Biochemist: The target is a carboxymuconolactone decarboxylase-like domain-containing protein: MDSNRYLRGWEKLKEIDGEQGEKVIAALSGIAPDFADYLIEFPFGDIYSRPGLDLKARELAVVAALTALGNAAPQLKVHLHGALNVGCSRQEIVEVLMQMAVYAGFPAALNGLFAAREVFEARDAVA

The starting design is a 71-residue minibinder: SMTKEEKLKELSEKRDKESYRAIKRHRALFVLAIFNKDAKMTPDEVFEEFKEKTKEINEKFDKIEEEIKNQ

Modelled complex:
């Protein structure tokens, strides 16, 4: 176990997912602590820490992928927060979700848009 | 006596053990900070302790590693 990889993963998780990501890790630690470590180390410590694609582009790609899957609403909301945290605009997020109607159909796109509305309302309520 | 390669392997194993202990401690303290209202450390304080411990591990083992490589 490499504490540098783990530290880098924690820093990246805080930067992207923020408080939402920390809560996921804490919840996992009671059920599957090793999986919580893997979630920190590989997605965040390794993949998201690579220089080849910036975090805005990575988060828009994640929003697209989770919207198209159609069964990952809690994780979609985490990454909608993440996209805003790393500097994506609300309009950029809406454009990606509308685009998913082309590739994943209107039901998936509508579910994504309503998830985004919920996230925007939540962030406006604490602003 | 141990070869340079054997010394580096042994050092790597010791580094891994100390790193694992640091991660395990951090995880335990982080869970307490999130879920226990009486926790003495905030989540941010727990993270800063882990950063300092990681720095200590790096300084200790990087120094020893460099000494072995220069033999």
């Amino acid at each position: 176990m490499d504490s540098n990889r783990y530290l880098r993963g924690w820093e990246k998780l805080k930067e992207i997912d923020g408080e939402q990501g920390e809560k996921v890790i804490a919840a996992l630690s009671g059920i599957a602590p090793d999986f919580a470590d893997y979630l920190i180390e590989f997605p965040f410590g390794d993949i998201y820490s690579r220089p080849g694609l910036d975090l805005k582009a990575r988060e828009l790609a994640v929003v697209a992928a989770l919207t198209a899957l159609g069964n990952a609403a809690p994780q979609l909301k985490v990454h909608l927060h993440g996209a805003l945290n790393v500097g994506c605009s609300r309009q950029e997020i809406v454009e990606v979700l509308m685009q998913m109607a082309v590739y994943a159909g209107f039901p998936a796109a509508l579910n994504g848009l309503f998830a985004a509305r919920e996230v925007f309302e939540a962030r406006d309520a604490v602003a | 006596s141990m070869t340079k390669e054997e010394k580096l392997k042994e050092l790597s194993e010791k580094r891994d053990k100390e790193s694992y202990r640091a991660i395990k401690r951090h995880r335990a303290l982080f869970v307490l900070a999130i879920f226990n209202k009486d926790a003495k450390m905030t989540p941010d304080e727990v993270f800063e302790e882990f950063k300092e411990k990681t720095k200590e591990i790096n300084e200790k083992f990087d120094k020893i590693e460099e000494e072995i490589k220069n033999q």

How does it sit?

Structural biologist: All structures and rankings here are computed predictions, not measurements. Two binder helices lie against the target's N-terminal region. On helix 1, I23, H26 and F30 cover target Y6 and W10, I34 and F35 rest on target A26, and R27 pairs with target D37. On helix 2, F47, F50, K51 and T54 surround target L7, while D44 forms a salt bridge with target K14.

Biochemist: What does the first step, F30H, do?

Structural biologist: It ranks higher and becomes the running best. Histidine keeps phenylalanine's contacts with target W10, E22 and A26 and adds a hydrogen bond to the E22 backbone. A ring with a polar edge seems to suit this partly polar patch.

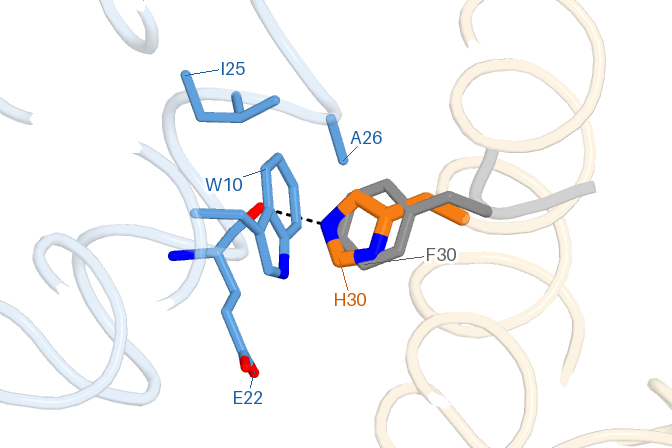
F30H, with the old side chain gray, the new one orange, and target W10, E22, I25 and A26 blue. Throughout, dashed lines are the polar contacts of just the one model drawn; the text goes by what most predictions agree on, which may be fewer bonds.

Biochemist: And S19D, earlier on helix 1?

Structural biologist: The ranking barely moves, so serine stays. Both side chains hydrogen-bond to target S3. Aspartate also bonds to its backbone, but sits near the negative target D2, which may offset that gain.

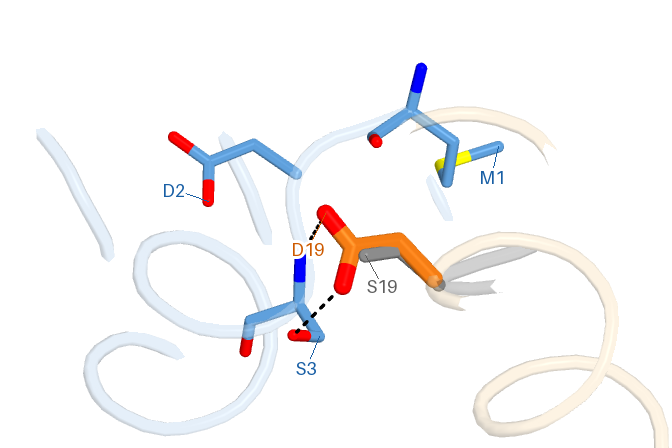
S19D beside target M1, D2 and S3.

Biochemist: What about F35E/F47I?

Structural biologist: It ranks about level and is not kept. Glutamate only grazes target A26, where F35 lies against A26 and A27. Isoleucine retains target W10 and K14 but loses L7 and E11. A new salt bridge from binder K51 to target E11 may compensate.

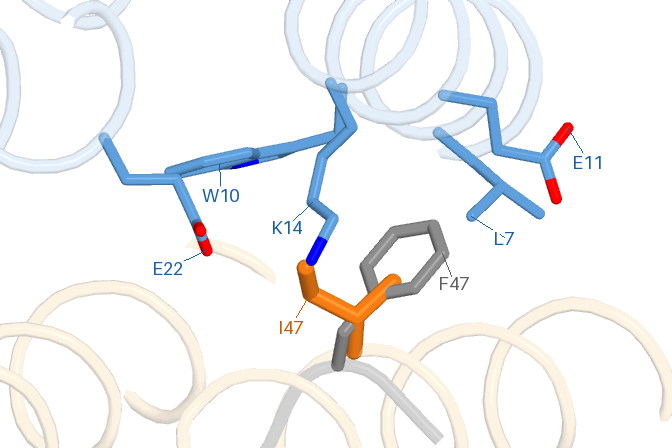
F47I among target L7, W10, E11 and K14.

Biochemist: R27D reverses a charge. How does it fare?

Structural biologist: It ranks higher and is carried forward. Position 27 gives up its salt bridge to target D37, now an adjacent like charge, and hydrogen-bonds to target Y6. Meanwhile binder K24 pairs with target D34 and D37, which plausibly outweighs the loss.

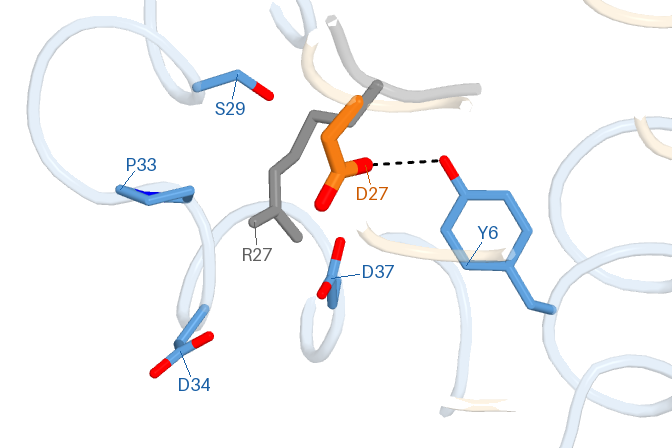
R27D with target Y6, S29, P33, D34 and D37.

Biochemist: And T54V, on helix 2?

Structural biologist: Essentially a tie, so threonine remains. Valine is similar in size but lacks the hydroxyl. It still touches target S3 and L7 and lets go of N4.

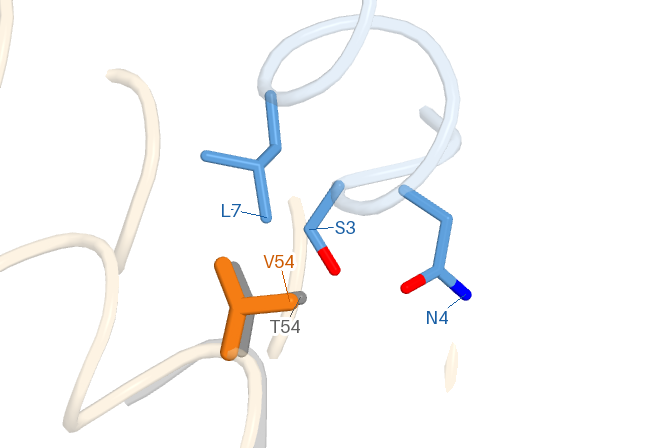
T54V near target S3, N4 and L7.

Biochemist: What happens with L32E?

Structural biologist: The design ranks far lower, and the mutation is dropped. Binder L32 has no consistent target contact, yet the variant cannot be placed reliably on the target. The contacts don't explain this.

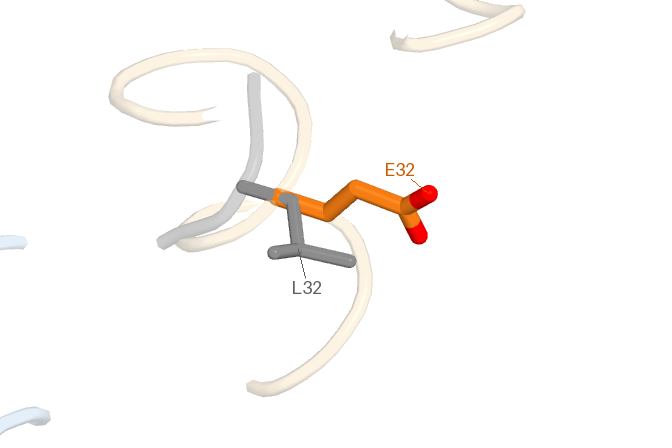
L32E laid onto the earlier design's pose, with no target residue close enough to draw.

Biochemist: What if two earlier mutations are combined, as S19D/T54V?

Structural biologist: Together they rank higher, and both join the running best. D19 adds contact with target M1 and a bond to the S3 backbone, while V54 holds target S3 and L7 without N4. Neither helps alone, and the contacts leave it unclear why the pair does.

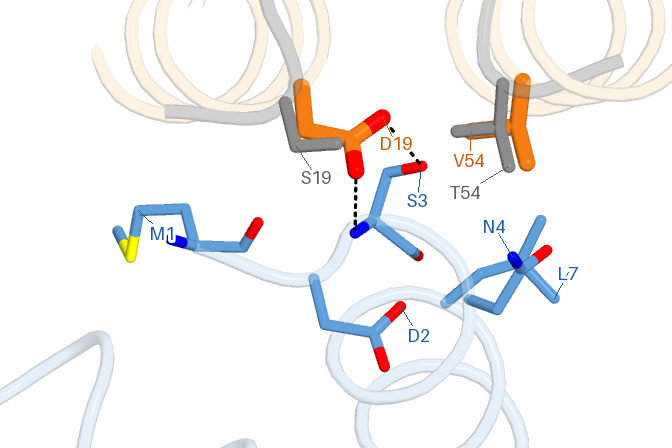
S19D/T54V with target M1, D2, S3, N4 and L7.

Biochemist: How about D19S/I23N/H26W/D27I?

Structural biologist: That ranks far lower and is discarded. S19 keeps only a hydrogen bond to target S3, and N23 loses isoleucine's contact with that serine. W26 and I27 both touch target W10, but neither preserves its predecessor's hydrogen bond to target Y6. The hold around S3 and Y6 probably suffers, though no single mutation can be blamed.

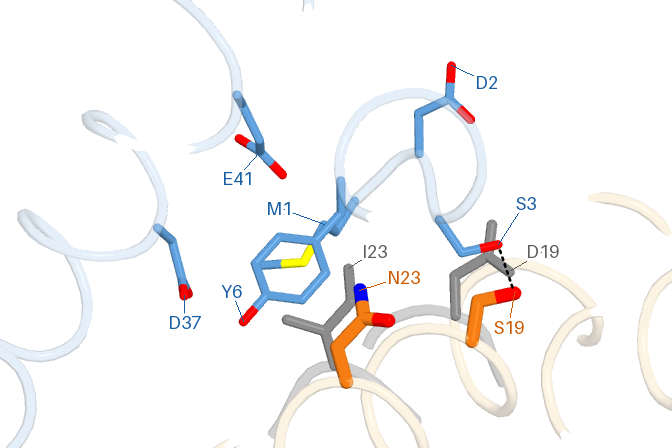
I23N and D19S near target M1, D2, S3 and Y6.

Biochemist: And H30Y/V31S?

Structural biologist: It ranks lower, so neither stays. Tyrosine still meets target W10 and A26 and hydrogen-bonds to E22, but loses histidine's packing and backbone bond there. Position 31 skims target A26 and S29 either way. The larger ring may fit less well, but this step doesn't isolate it.

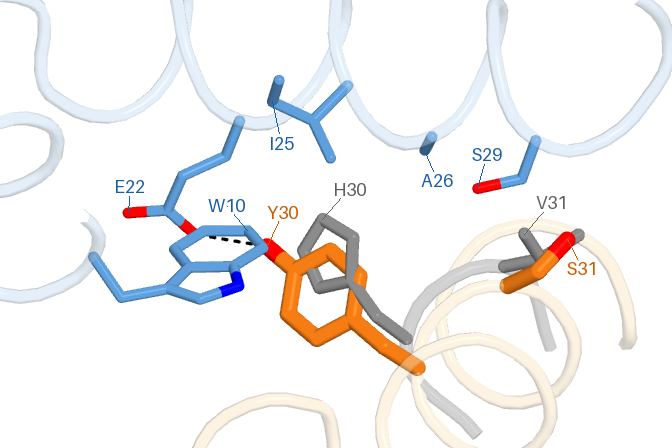
H30Y/V31S facing target W10, E22, A26 and S29.

Biochemist: What does Y20F change?

Structural biologist: The rank holds steady, and tyrosine is retained. Either ring lies against target M1, suggesting that the hydroxyl contributes little.

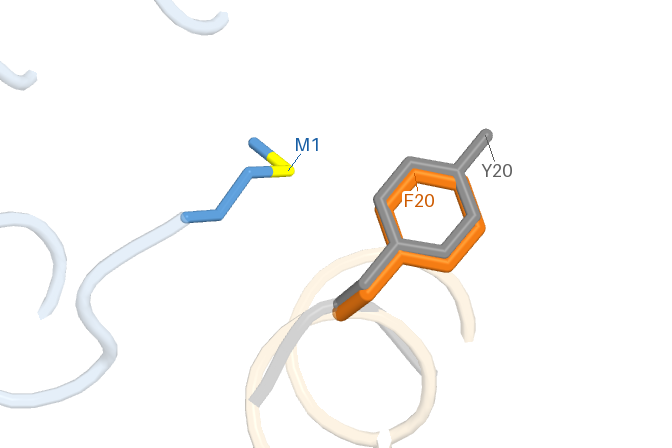
Y20F next to target M1.

Biochemist: What comes of I23L/F35R/F50D/V54S?

Structural biologist: A far lower rank, and the set is dropped. There is no dependable pose to inspect. In the running best, these positions cover target M1, S3, Y6, L7, A26 and A27. Putting charged or polar groups into that packing could be costly, for instance aspartate against Y6 and L7, but the effects can't be separated.

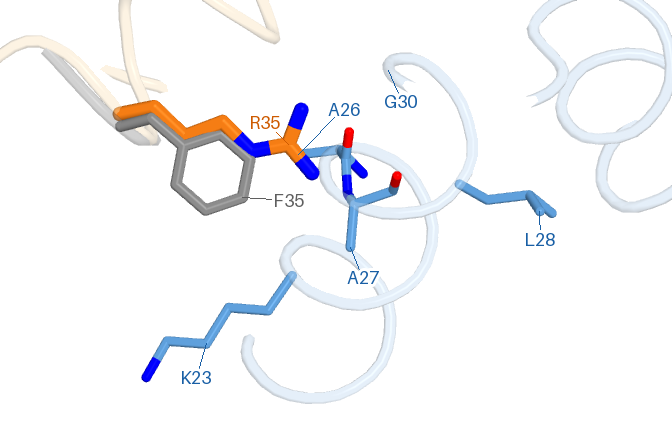
F35R laid onto the earlier design's pose, near target K23, A26 and A27.

Biochemist: And S12A?

Structural biologist: No real change in rank, so it isn't adopted. Neither side chain at this helix 1 position makes lasting contact with the target.

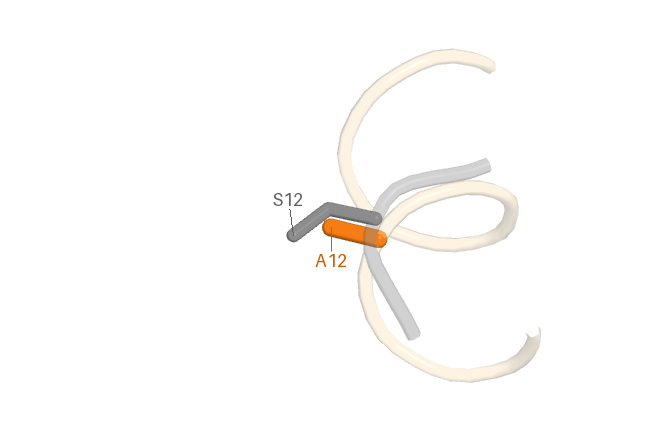
S12A, with no target residue near enough to show.

Biochemist: How does R15T/I23Y/H30Y/F47R do?

Structural biologist: It ranks far below the running best and is set aside. Its placement is too uncertain to read new contacts. Binder R15 only brushes target N4, but I23, H30 and F47 between them cover target Y6, L7 and W10. Changing their size or charge together probably disrupts that core.

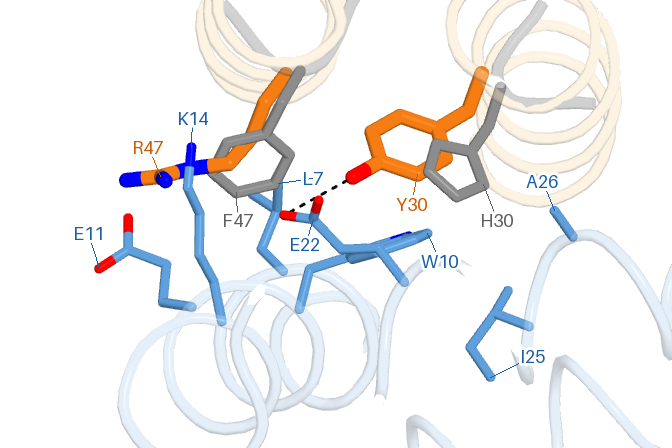
H30Y and F47R with target L7, W10, K14, E22 and A26.

Biochemist: What about D19S/H30F/F35E/N58D?

Structural biologist: This one ranks lower and isn't kept. S19 and F30 give up the backbone bonds to target S3 and E22, and E35 leaves target A26 and A27. D58 hydrogen-bonds to target N4 just as asparagine does. The lost bonds and packing may each contribute.

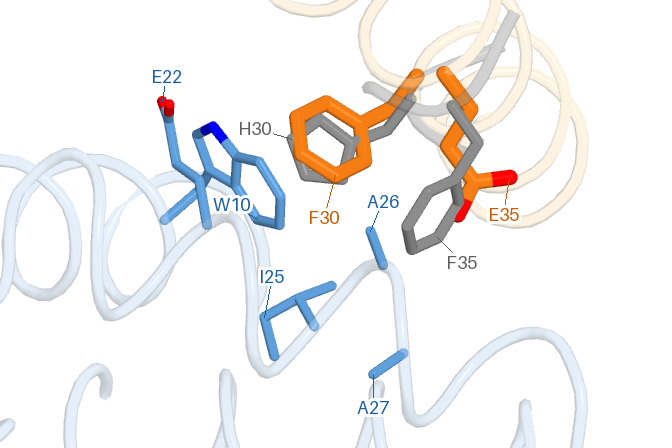
H30F and F35E beside target W10, E22, I25, A26 and A27.

Biochemist: And F35K/V54T?

Structural biologist: The pair ranks lower, leaving the running best unchanged. Lysine loses the ring's contacts with target A26 and A27. Threonine still touches target S3 and L7, but undoes half of the S19D/T54V pair, so either mutation could be responsible.

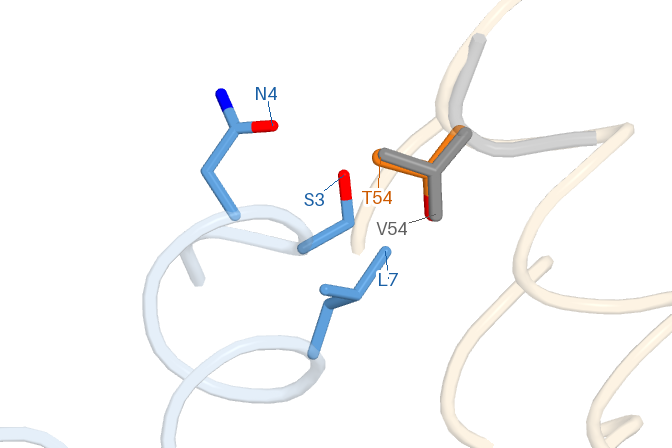
V54T by target S3, N4 and L7.

Biochemist: What does D27K/L32E/I34M/F35K give?

Structural biologist: It ranks higher, and all four are kept. K27 forms a salt bridge with target D37, while binder K24 loses its bridges. M34 reaches target E22 and K23 as well as isoleucine's partner, A26, and binder H30 gains a hydrogen bond to E22. K35 only grazes the target, and E32 has no steady partner. The new contacts may outweigh the losses, but no mutation earns the credit alone. L32E and F35K both appear in lower-ranking designs, so context seems to matter, though the contacts don't show why E32 is now tolerated.

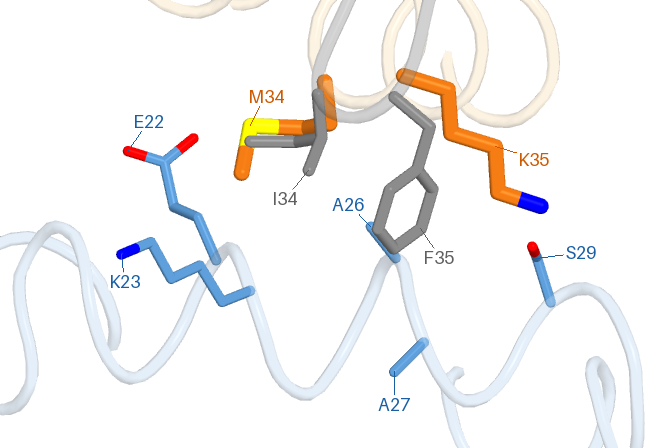
I34M and F35K with target E22, K23, A26, A27 and S29.

Biochemist: Which design is best overall?

Structural biologist: That one, which carries S19D/R27K/F30H/L32E/I34M/F35K/T54V. It ranks far higher than the start and has a confidently predicted interface: SMTKEEKLKELSEKRDKEDYRAIKRHKALHVEAMKNKDAKMTPDEVFEEFKEKVKEINEKFDKIEEEIKNQ

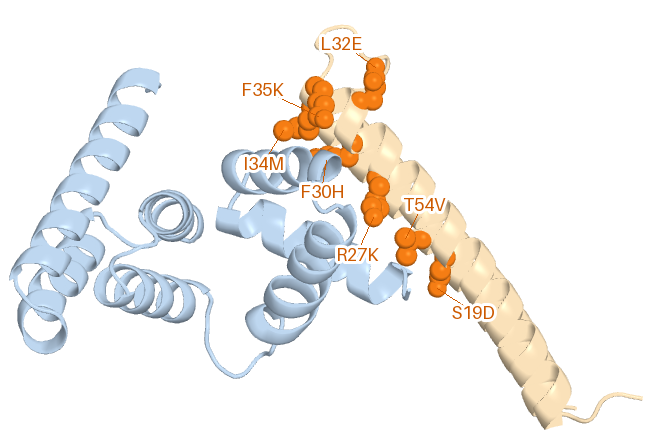
The final complex, with the target pale blue, the binder pale orange, and side chains that differ from the start as orange spheres.

Biochemist: So what does this target want from a binder?

Structural biologist: The predictions favor nonpolar and aromatic cover over target Y6, L7 and W10, supplied by binder I23, H26, F47, F50 and V54. At position 30 they favor histidine, which both packs against target W10 and hydrogen-bonds to E22.

Around that core, the favored design places polar partners: binder D19 at target S3, helpful in combination with V54, binder N58 at target N4, and binder D44 at target K14. Target D37 appears to suit a positive partner, from position 27 or 24. Methionine at 34 covers target E22, K23 and A26, though its support comes only from a combined step.

The predictions argue against changing several core positions at once, especially to charged or polar side chains, and against combinations that replace H30. They also urge care away from the interface, since L32E alone ranks far lower although L32 makes no steady contact with the target.